# Meeting the charged and oily surface of TSP-13

How does an antibody hold a surface where charges and oily side chains sit side by side? Covering a hydrophobic group pays, but covering a charge is costly unless a partner replaces the water it loses. That was the problem at this site on TSP-13, from Cotesia, where acids and bases lay among leucines and aromatic rings.

The target sequence: MKLNVLIFGLMTICVIYTSAYNKSCAKLGEICKDEADCCNKFDGCFLSVKEHVSRCQGDGLLDSSCRHPIECSRILGGTCKNGICNCKSDHRRYNRHRCKPRHLKPWAKWHDE

The starting antibody Fv: VH: QVQLVQSGAELKKPGSSVKVSCKASGYIFILYRINWVKQAPGQGLEWIGRINPYSDITHYNQDFKDKATLTVDKSTNTAYMELSSLRSEDTAVYYCARGGLHYFSDWGQGTLVTVSS VL: DIQMTQSPSTLSASVGDRVTITCKASENLGYVVSWYQQKPGKAPKLLIYGTDILETGVPSRFSGSGSGTDFTLTISSLQPDDFATYYCGQYLNGSGTFGQGTKVEVK

Modelled complex:
Amino acid sequence: MKLNVLIFGLMTICVIYTSAYNKSCAKLGEICKDEADCCNKFDGCFLSVKEHVSRCQGDGLLDSSCRHPIECSRILGGTCKNGICNCKSDHRRYNRHRCKPRHLKPWAKWHDE
Amino acid sequence: QVQLVQSGAELKKPGSSVKVSCKASGYIFILYRINWVKQAPGQGLEWIGRINPYSDITHYNQDFKDKATLTVDKSTNTAYMELSSLRSEDTAVYYCARGGLHYFSDWGQGTLVTVSS
Amino acid sequence: DIQMTQSPSTLSASVGDRVTITCKASENLGYVVSWYQQKPGKAPKLLIYGTDILETGVPSRFSGSGSGTDFTLTISSLQPDDFATYYCGQYLNGSGTFGQGTKVEVK
């Protein structure tokens, strides 16, 4: 970015300089140009054809970003917790797309395996 | 049905360049990245880079930043990889692959590029 | 750059054997690992993604496991069609890396 724009306005200069110097990763739902722009390394940069821009979104599996439990419905026993797809409180992690109920012993067979 | 069909084998002299094509069909081209992968004779797979066909934004493996140039033609659903300043170590089969979010879901048949003096 | 280290490099096996191939990543990948099969003169074929999810049409004798940095591909009962080279891979943040490959050959 060239700094010659700084001579045309304090607000413009501040915004441009702050953006260039303090550029942060794109959070869930924010515009991205590439997957590397997304803060969560498990998120993708998906094109919204209607909007003509791409945005960071989770893939619906454990550790990806979410806002609502439905976004984690690809996980058996999953939910959205603190902005991350995670297991429901009565479940524990088994693999990326499954959570086992806590009442099952580690050696017990889980039906949908 | 997803298909990636690559251009035919190339025999090149050192110092020249080559442009390999990868024609996509069976899906919406602009929604998926196209990746390129090198496999030297008897060797493993090495990721070269990717291109977003919607935005033309590329990302390269550091080892290939000065070797490969990735482009697309949206009107023909075709991705291209150009290799410059060819050397003998560039002799390999080159694959294009459609990227899923975290994996390479569909692969072209490969293009052999042979560089011999 | 994420490094992926496979072992063994070559594995001799007979039809019916249980085959295990391991892959170690230089950093935590969570569950984001894929496995590919390649036969001579052919393109790689995706077998498994997300550590343990079989791609459509892949036989159930193939399975994957692991998390973090250590991942395993298992063939429960090796078939003649399974003699091939296998690669683990990651494609995290749109940047890809492969293991060096494991050749499974006839004993």

Everything here, structures and outcomes alike, was predicted, and no binding measurements were involved. Antibody residues carry HC or LC, for heavy or light chain, and are numbered sequentially along each chain. Residues without a prefix belong to the target.

At the outset, HC R33 and HC R50 faced the acidic D34–E35 pair, HC L101 rested on F46, and the light chain reached from K41 and F42 across to N95–H97. A script chose the mutations, each time building on the best design so far.

## The light chain from K41 to R96

What LC N93S did to predicted binding was weaken it. The asparagine, in CDR-L3, had rested against K41, while the serine variant could not be docked reliably. That one contact did not explain the loss, and the starting design stayed.

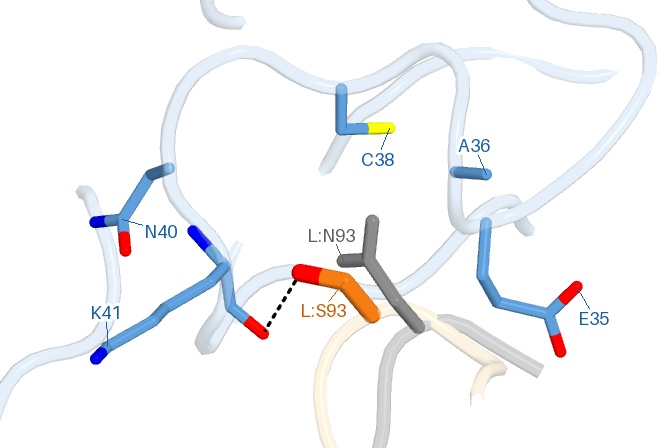
LC N93S near target E35, A36 and K41, with the old side chain gray, the new one orange and target residues blue. These views use one predicted model apiece and draw its polar contacts as dashes; the text goes by what most predictions agree on, which may be fewer bonds.

The HC L101Q + LC Y31S + LC L92E variant was predicted to bind less avidly than the best design so far. The leucines had covered F46 and D59, and K41 and F42, respectively, while the tyrosine lay on N95 and R96. No dependable pose emerged. Losing so much nonpolar surface may have hurt, but the mutations could not be judged separately.

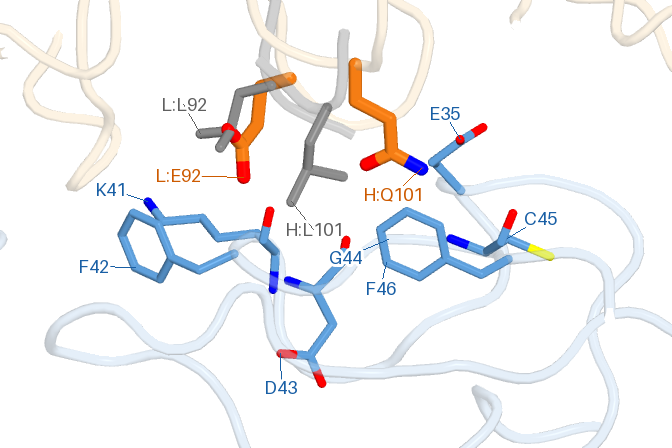
HC L101Q and LC L92E, laid onto the earlier design's pose, near target K41, F42 and F46.

With LC Y31F, predicted affinity went up. The tyrosine in CDR-L1 had touched N95 and R96; phenylalanine kept both and added L62, R93 and Y94. Without a hydroxyl needing water or a partner, the ring presumably settled more easily against leucine and the hydrocarbon stretches of the arginines. Although HC Y54 lost its hydrogen bond to the H52 backbone, this became the best design so far.

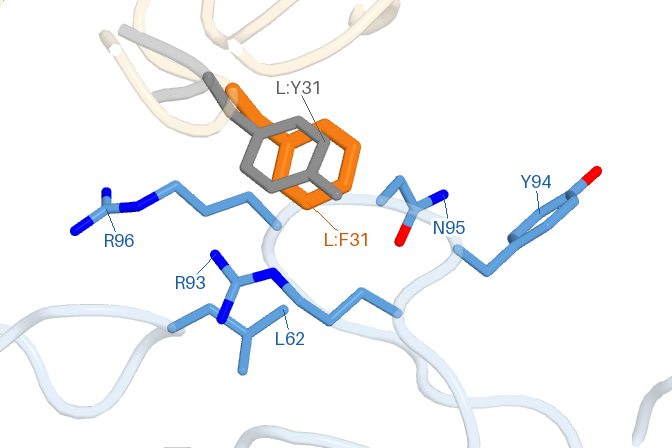
LC Y31F among target L62, R93, Y94, N95 and R96.

Next door, LC V32W weakened predicted binding sharply. Valine had fitted against F42 and R96, and the tryptophan variant found no convincing placement. The indole was perhaps too large for that space.

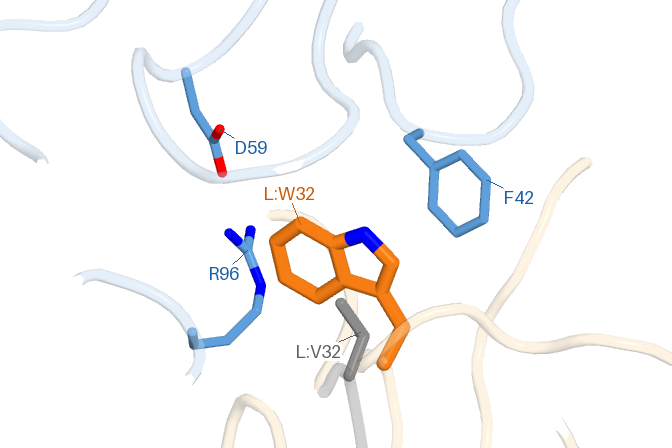
LC V32W beside target F42, D59 and R96.

The HC S55F + LC F31W + LC N93T variant was expected to bind less well than the best design so far. HC S55 had only grazed K33, but LC F31 held its broad patch, and LC N93 now hydrogen-bonded to the E35 and K41 backbones. The new arrangement was unresolved; crowding by either larger ring was one possibility.

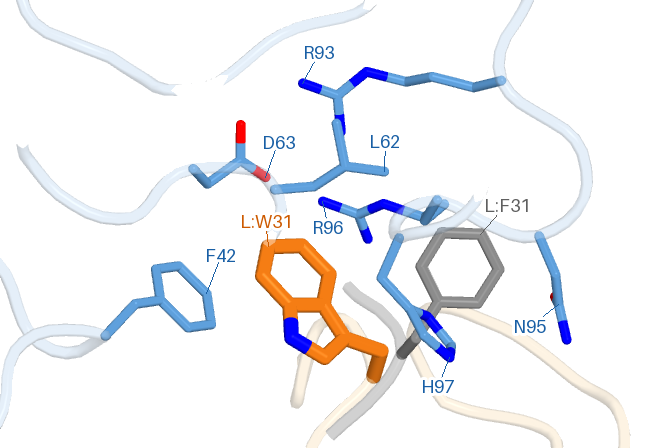
LC F31W near target L62, R93, N95 and R96.

## Around F46 and the flanking charges

For HC L101Q alone, predicted affinity fell steeply. In the best design so far, this CDR-H3 leucine lay across D43, G44 and F46. Glutamine left the pose uncertain, suggesting that a polar amide was a poor substitute beside the target's phenyl ring.

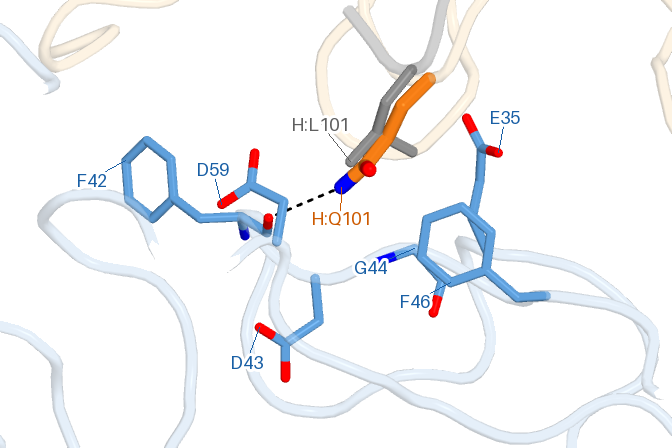
HC L101Q near target D43, G44 and F46.

HC Y54L + LC E27Q + LC F31Y greatly weakened modelled binding. Together they replaced the ring on L47, removed the charge that formed a salt bridge with K41, and restored the hydroxyl at LC 31. Any could have contributed, and no trustworthy structure showed which.

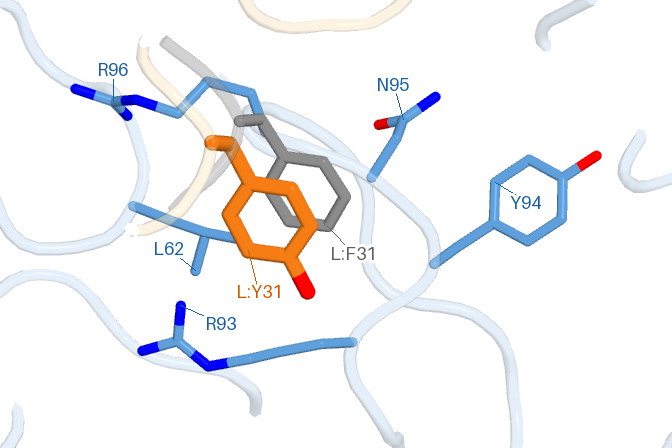
LC F31Y beside target L62 and R93–R96.

The HC R33Y + LC D52A + LC N93R variant was predicted to bind far less tightly. HC R33 had paired with E35 and hydrogen-bonded to the C45 backbone, LC D52 had bonded to N95, and LC N93 had lain against K41. The complex could not be modelled with confidence. Stripping polar partners while putting arginine beside a lysine plausibly did the damage.

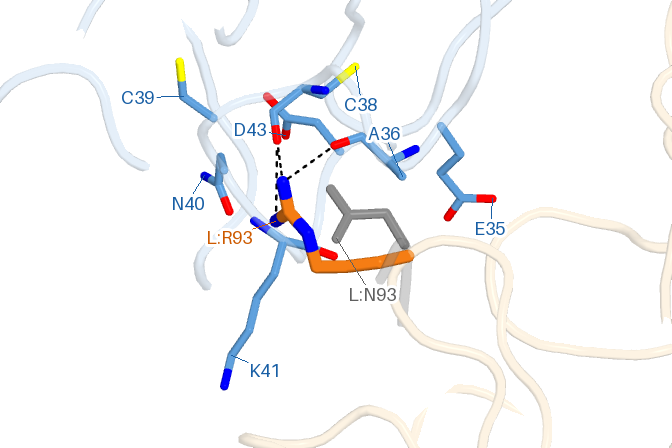
LC N93R near target E35, N40, K41 and D43.

Predicted affinity also dropped a long way with HC R50Q + HC L101S + LC G30D. The arginine had bridged D34 and E35, the leucine had covered F46, and the glycine had brushed F42 and D63. With no reliable pose, lost charge pairing, lost packing and repulsion from D63 all remained candidates.

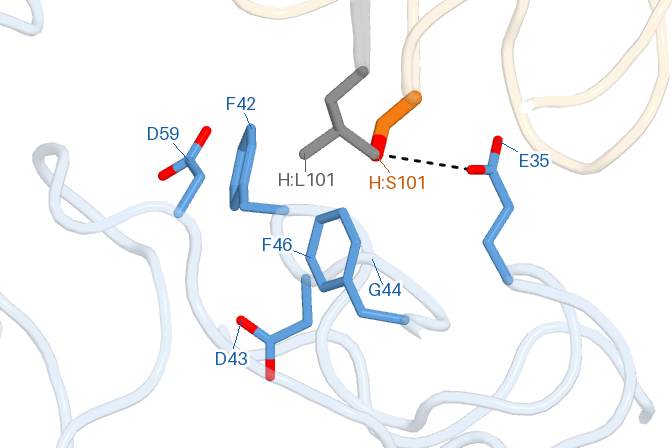
HC L101S near target D43, G44 and F46.

What HC I57F + HC L101M + LC D52E did to computed binding was weaken it severely. These looked conservative, yet they reshaped the side chains meeting K33, F46 and N95, respectively, and no clear binding mode remained. Shape may have mattered as much as chemical class, though methionine was never tested alone.

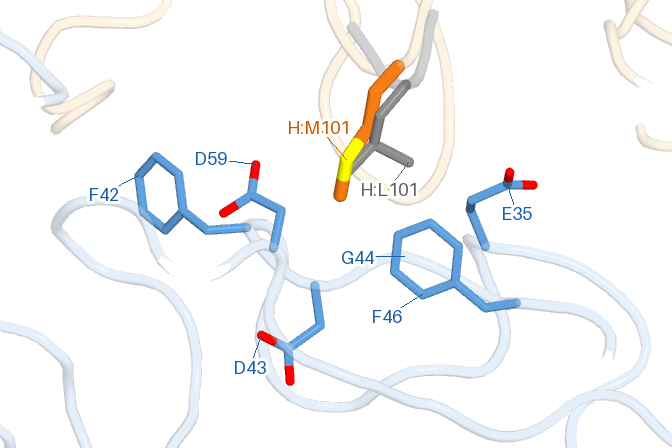
HC L101M beside target F42, G44 and F46.

## The edges at H97 and A36

The HC G100R + LC I53D + LC N93G variant was predicted to bind far more avidly than the best design so far, and took its place. LC I53 had made no lasting contact, whereas aspartate hydrogen-bonded to H97. LC G93 gave up the asparagine's packing on K41 and its bond to E35, but kept the backbone-to-backbone bond with K41. HC H59 newly settled on D34 and A36. Neither glycine nor arginine at HC 100 touched the target steadily. The new bond and a more flexible CDR-L3 may both have helped, but no single mutation could be credited.

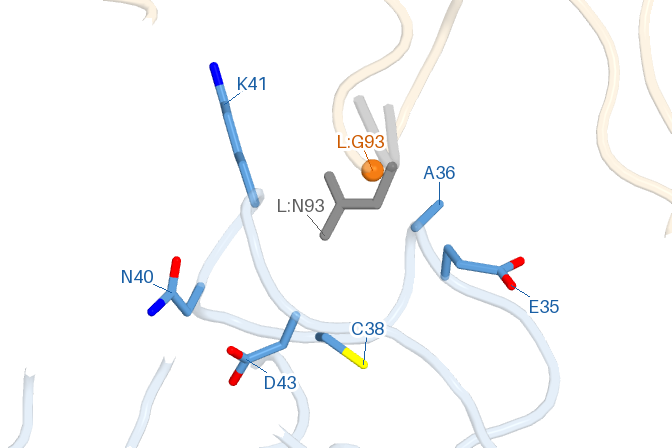
LC N93G near target E35, A36 and K41.

## The F46, L62 and D34–A36 patches

On this new background, HC L101Q sent predicted affinity far down. Leucine had contacted F46 and D59; glutamine lay on G44 and F46. HC I30 gained L47, but the HC H59 contact with A36 and the LC D53 bond to H97 disappeared. Reaching F46 was apparently insufficient without a nonpolar side chain.

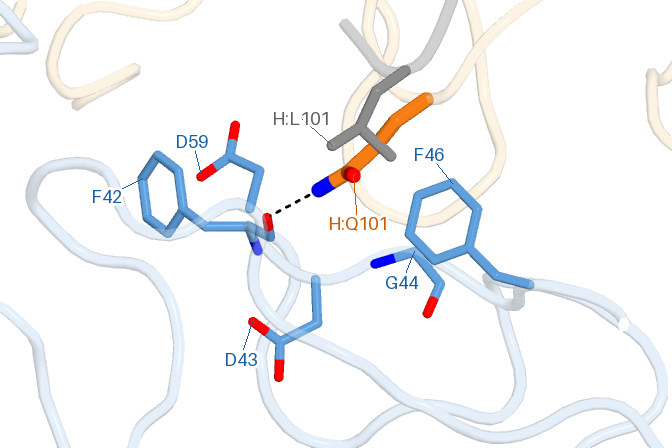
HC L101Q among target G44, F46 and D59.

LC F31Y weakened predicted binding drastically. Tyrosine still touched R93 through R96 but lost L62, while HC L101 picked up G44. With only a hydroxyl changed, the likeliest reading was that the L62 end of this patch preferred bare hydrocarbon.

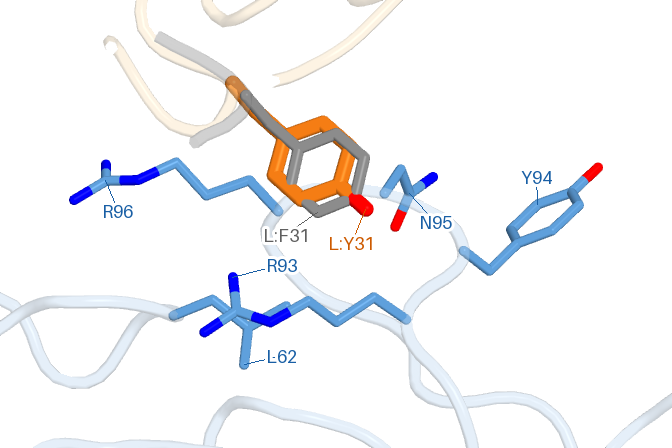
LC F31Y against target L62 and R93–R96.

The HC R50I variant was predicted to bind less strongly than the best design so far. Arginine in CDR-H2 had formed salt bridges with both D34 and E35, and isoleucine kept no steady contact. HC I57 replaced HC H59 against D34, but packing presumably could not make up for the missing countercharge.

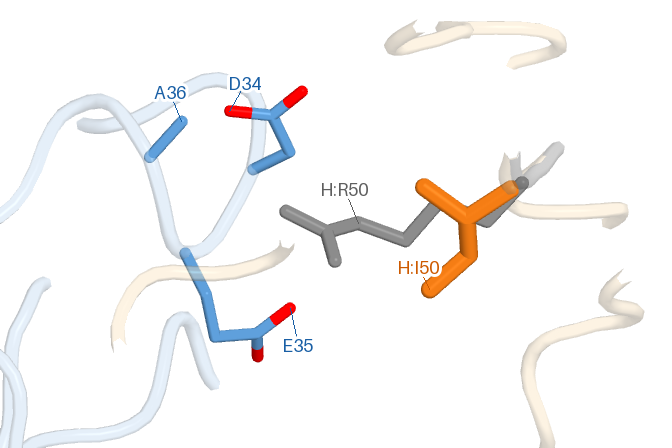
HC R50I facing target D34, E35 and A36.

With HC L101T, computed affinity fell heavily. Where leucine had pressed on F46 and D59, threonine only skimmed D43, G44 and F46. It seemed too short and polar to cover the ring, and a new contact between HC L31 and L47 did not compensate.

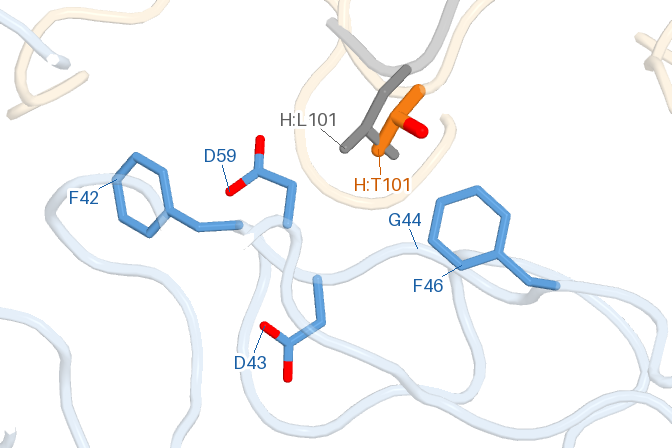
HC L101T near target D43, G44, F46 and D59.

What LC F31Q did to predicted binding was weaken it greatly. Glutamine hydrogen-bonded to the Y94 backbone and touched N95, and HC H102 gained a bond to R96. But the ring's packing on L62, R93, Y94 and R96 was gone. Extra hydrogen bonds were apparently worth less than that broad surface.

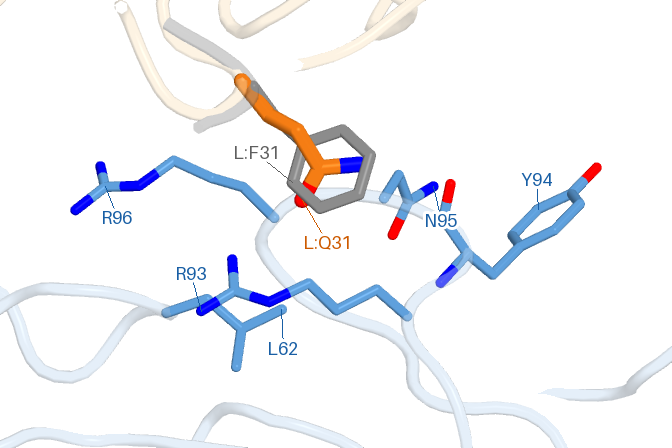
LC F31Q beside target L62, Y94, N95 and R96.

The LC G94V variant was expected to bind far less avidly than the best design so far. Glycine had just grazed A36; valine pressed on E35 and A36. HC L31, HC Y54 and HC I57 gained contacts, yet HC H59 left D34 and A36, and LC G93 lost its backbone bond to K41. A branched side chain probably crowded this corner or distorted the loop.

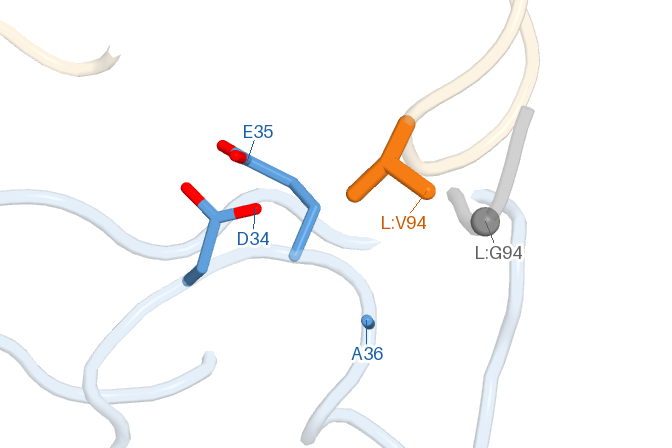
LC G94V next to target D34, E35 and A36.

## The whole interface

The best design overall carried HC G100R + LC Y31F + LC I53D + LC N93G. It was predicted to bind far better than the start, with moderate confidence in its modelled interface.

Its sequence: VH: QVQLVQSGAELKKPGSSVKVSCKASGYIFILYRINWVKQAPGQGLEWIGRINPYSDITHYNQDFKDKATLTVDKSTNTAYMELSSLRSEDTAVYYCARGRLHYFSDWGQGTLVTVSS VL: DIQMTQSPSTLSASVGDRVTITCKASENLGFVVSWYQQKPGKAPKLLIYGTDDLETGVPSRFSGSGSGTDFTLTISSLQPDDFATYYCGQYLGGSGTFGQGTKVEVK

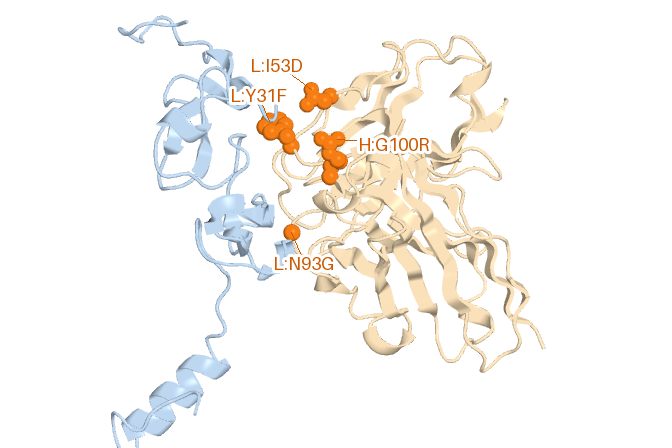
The final complex, with the target pale blue, the antibody pale orange and side chains differing from the start as orange spheres.

So what did this target want? The predictions favored phenylalanine at LC 31, spanning L62 and R93–R96, and leucine at HC 101, covering F46. They favored compact valine over tryptophan at LC 32 beside F42, and arginine at HC 50 against D34 and E35.

Other features of the preferred model were never changed alone, so their support was weaker: HC R33 paired with E35, LC E27 with K41, and LC D52 and LC D53 hydrogen-bonded to N95 and H97. The same held for LC G93, bonded to K41 through its backbone, and for HC R100, whose role went unexplained.

The predictions argued against polar substitutes at LC 31 or HC 101, even a single added hydroxyl on the ring, against uncharging HC 50, and against extra bulk at LC 32 or in place of LC G94. They favored well-fitted hydrocarbon on the oily patches, with complementary charges around them.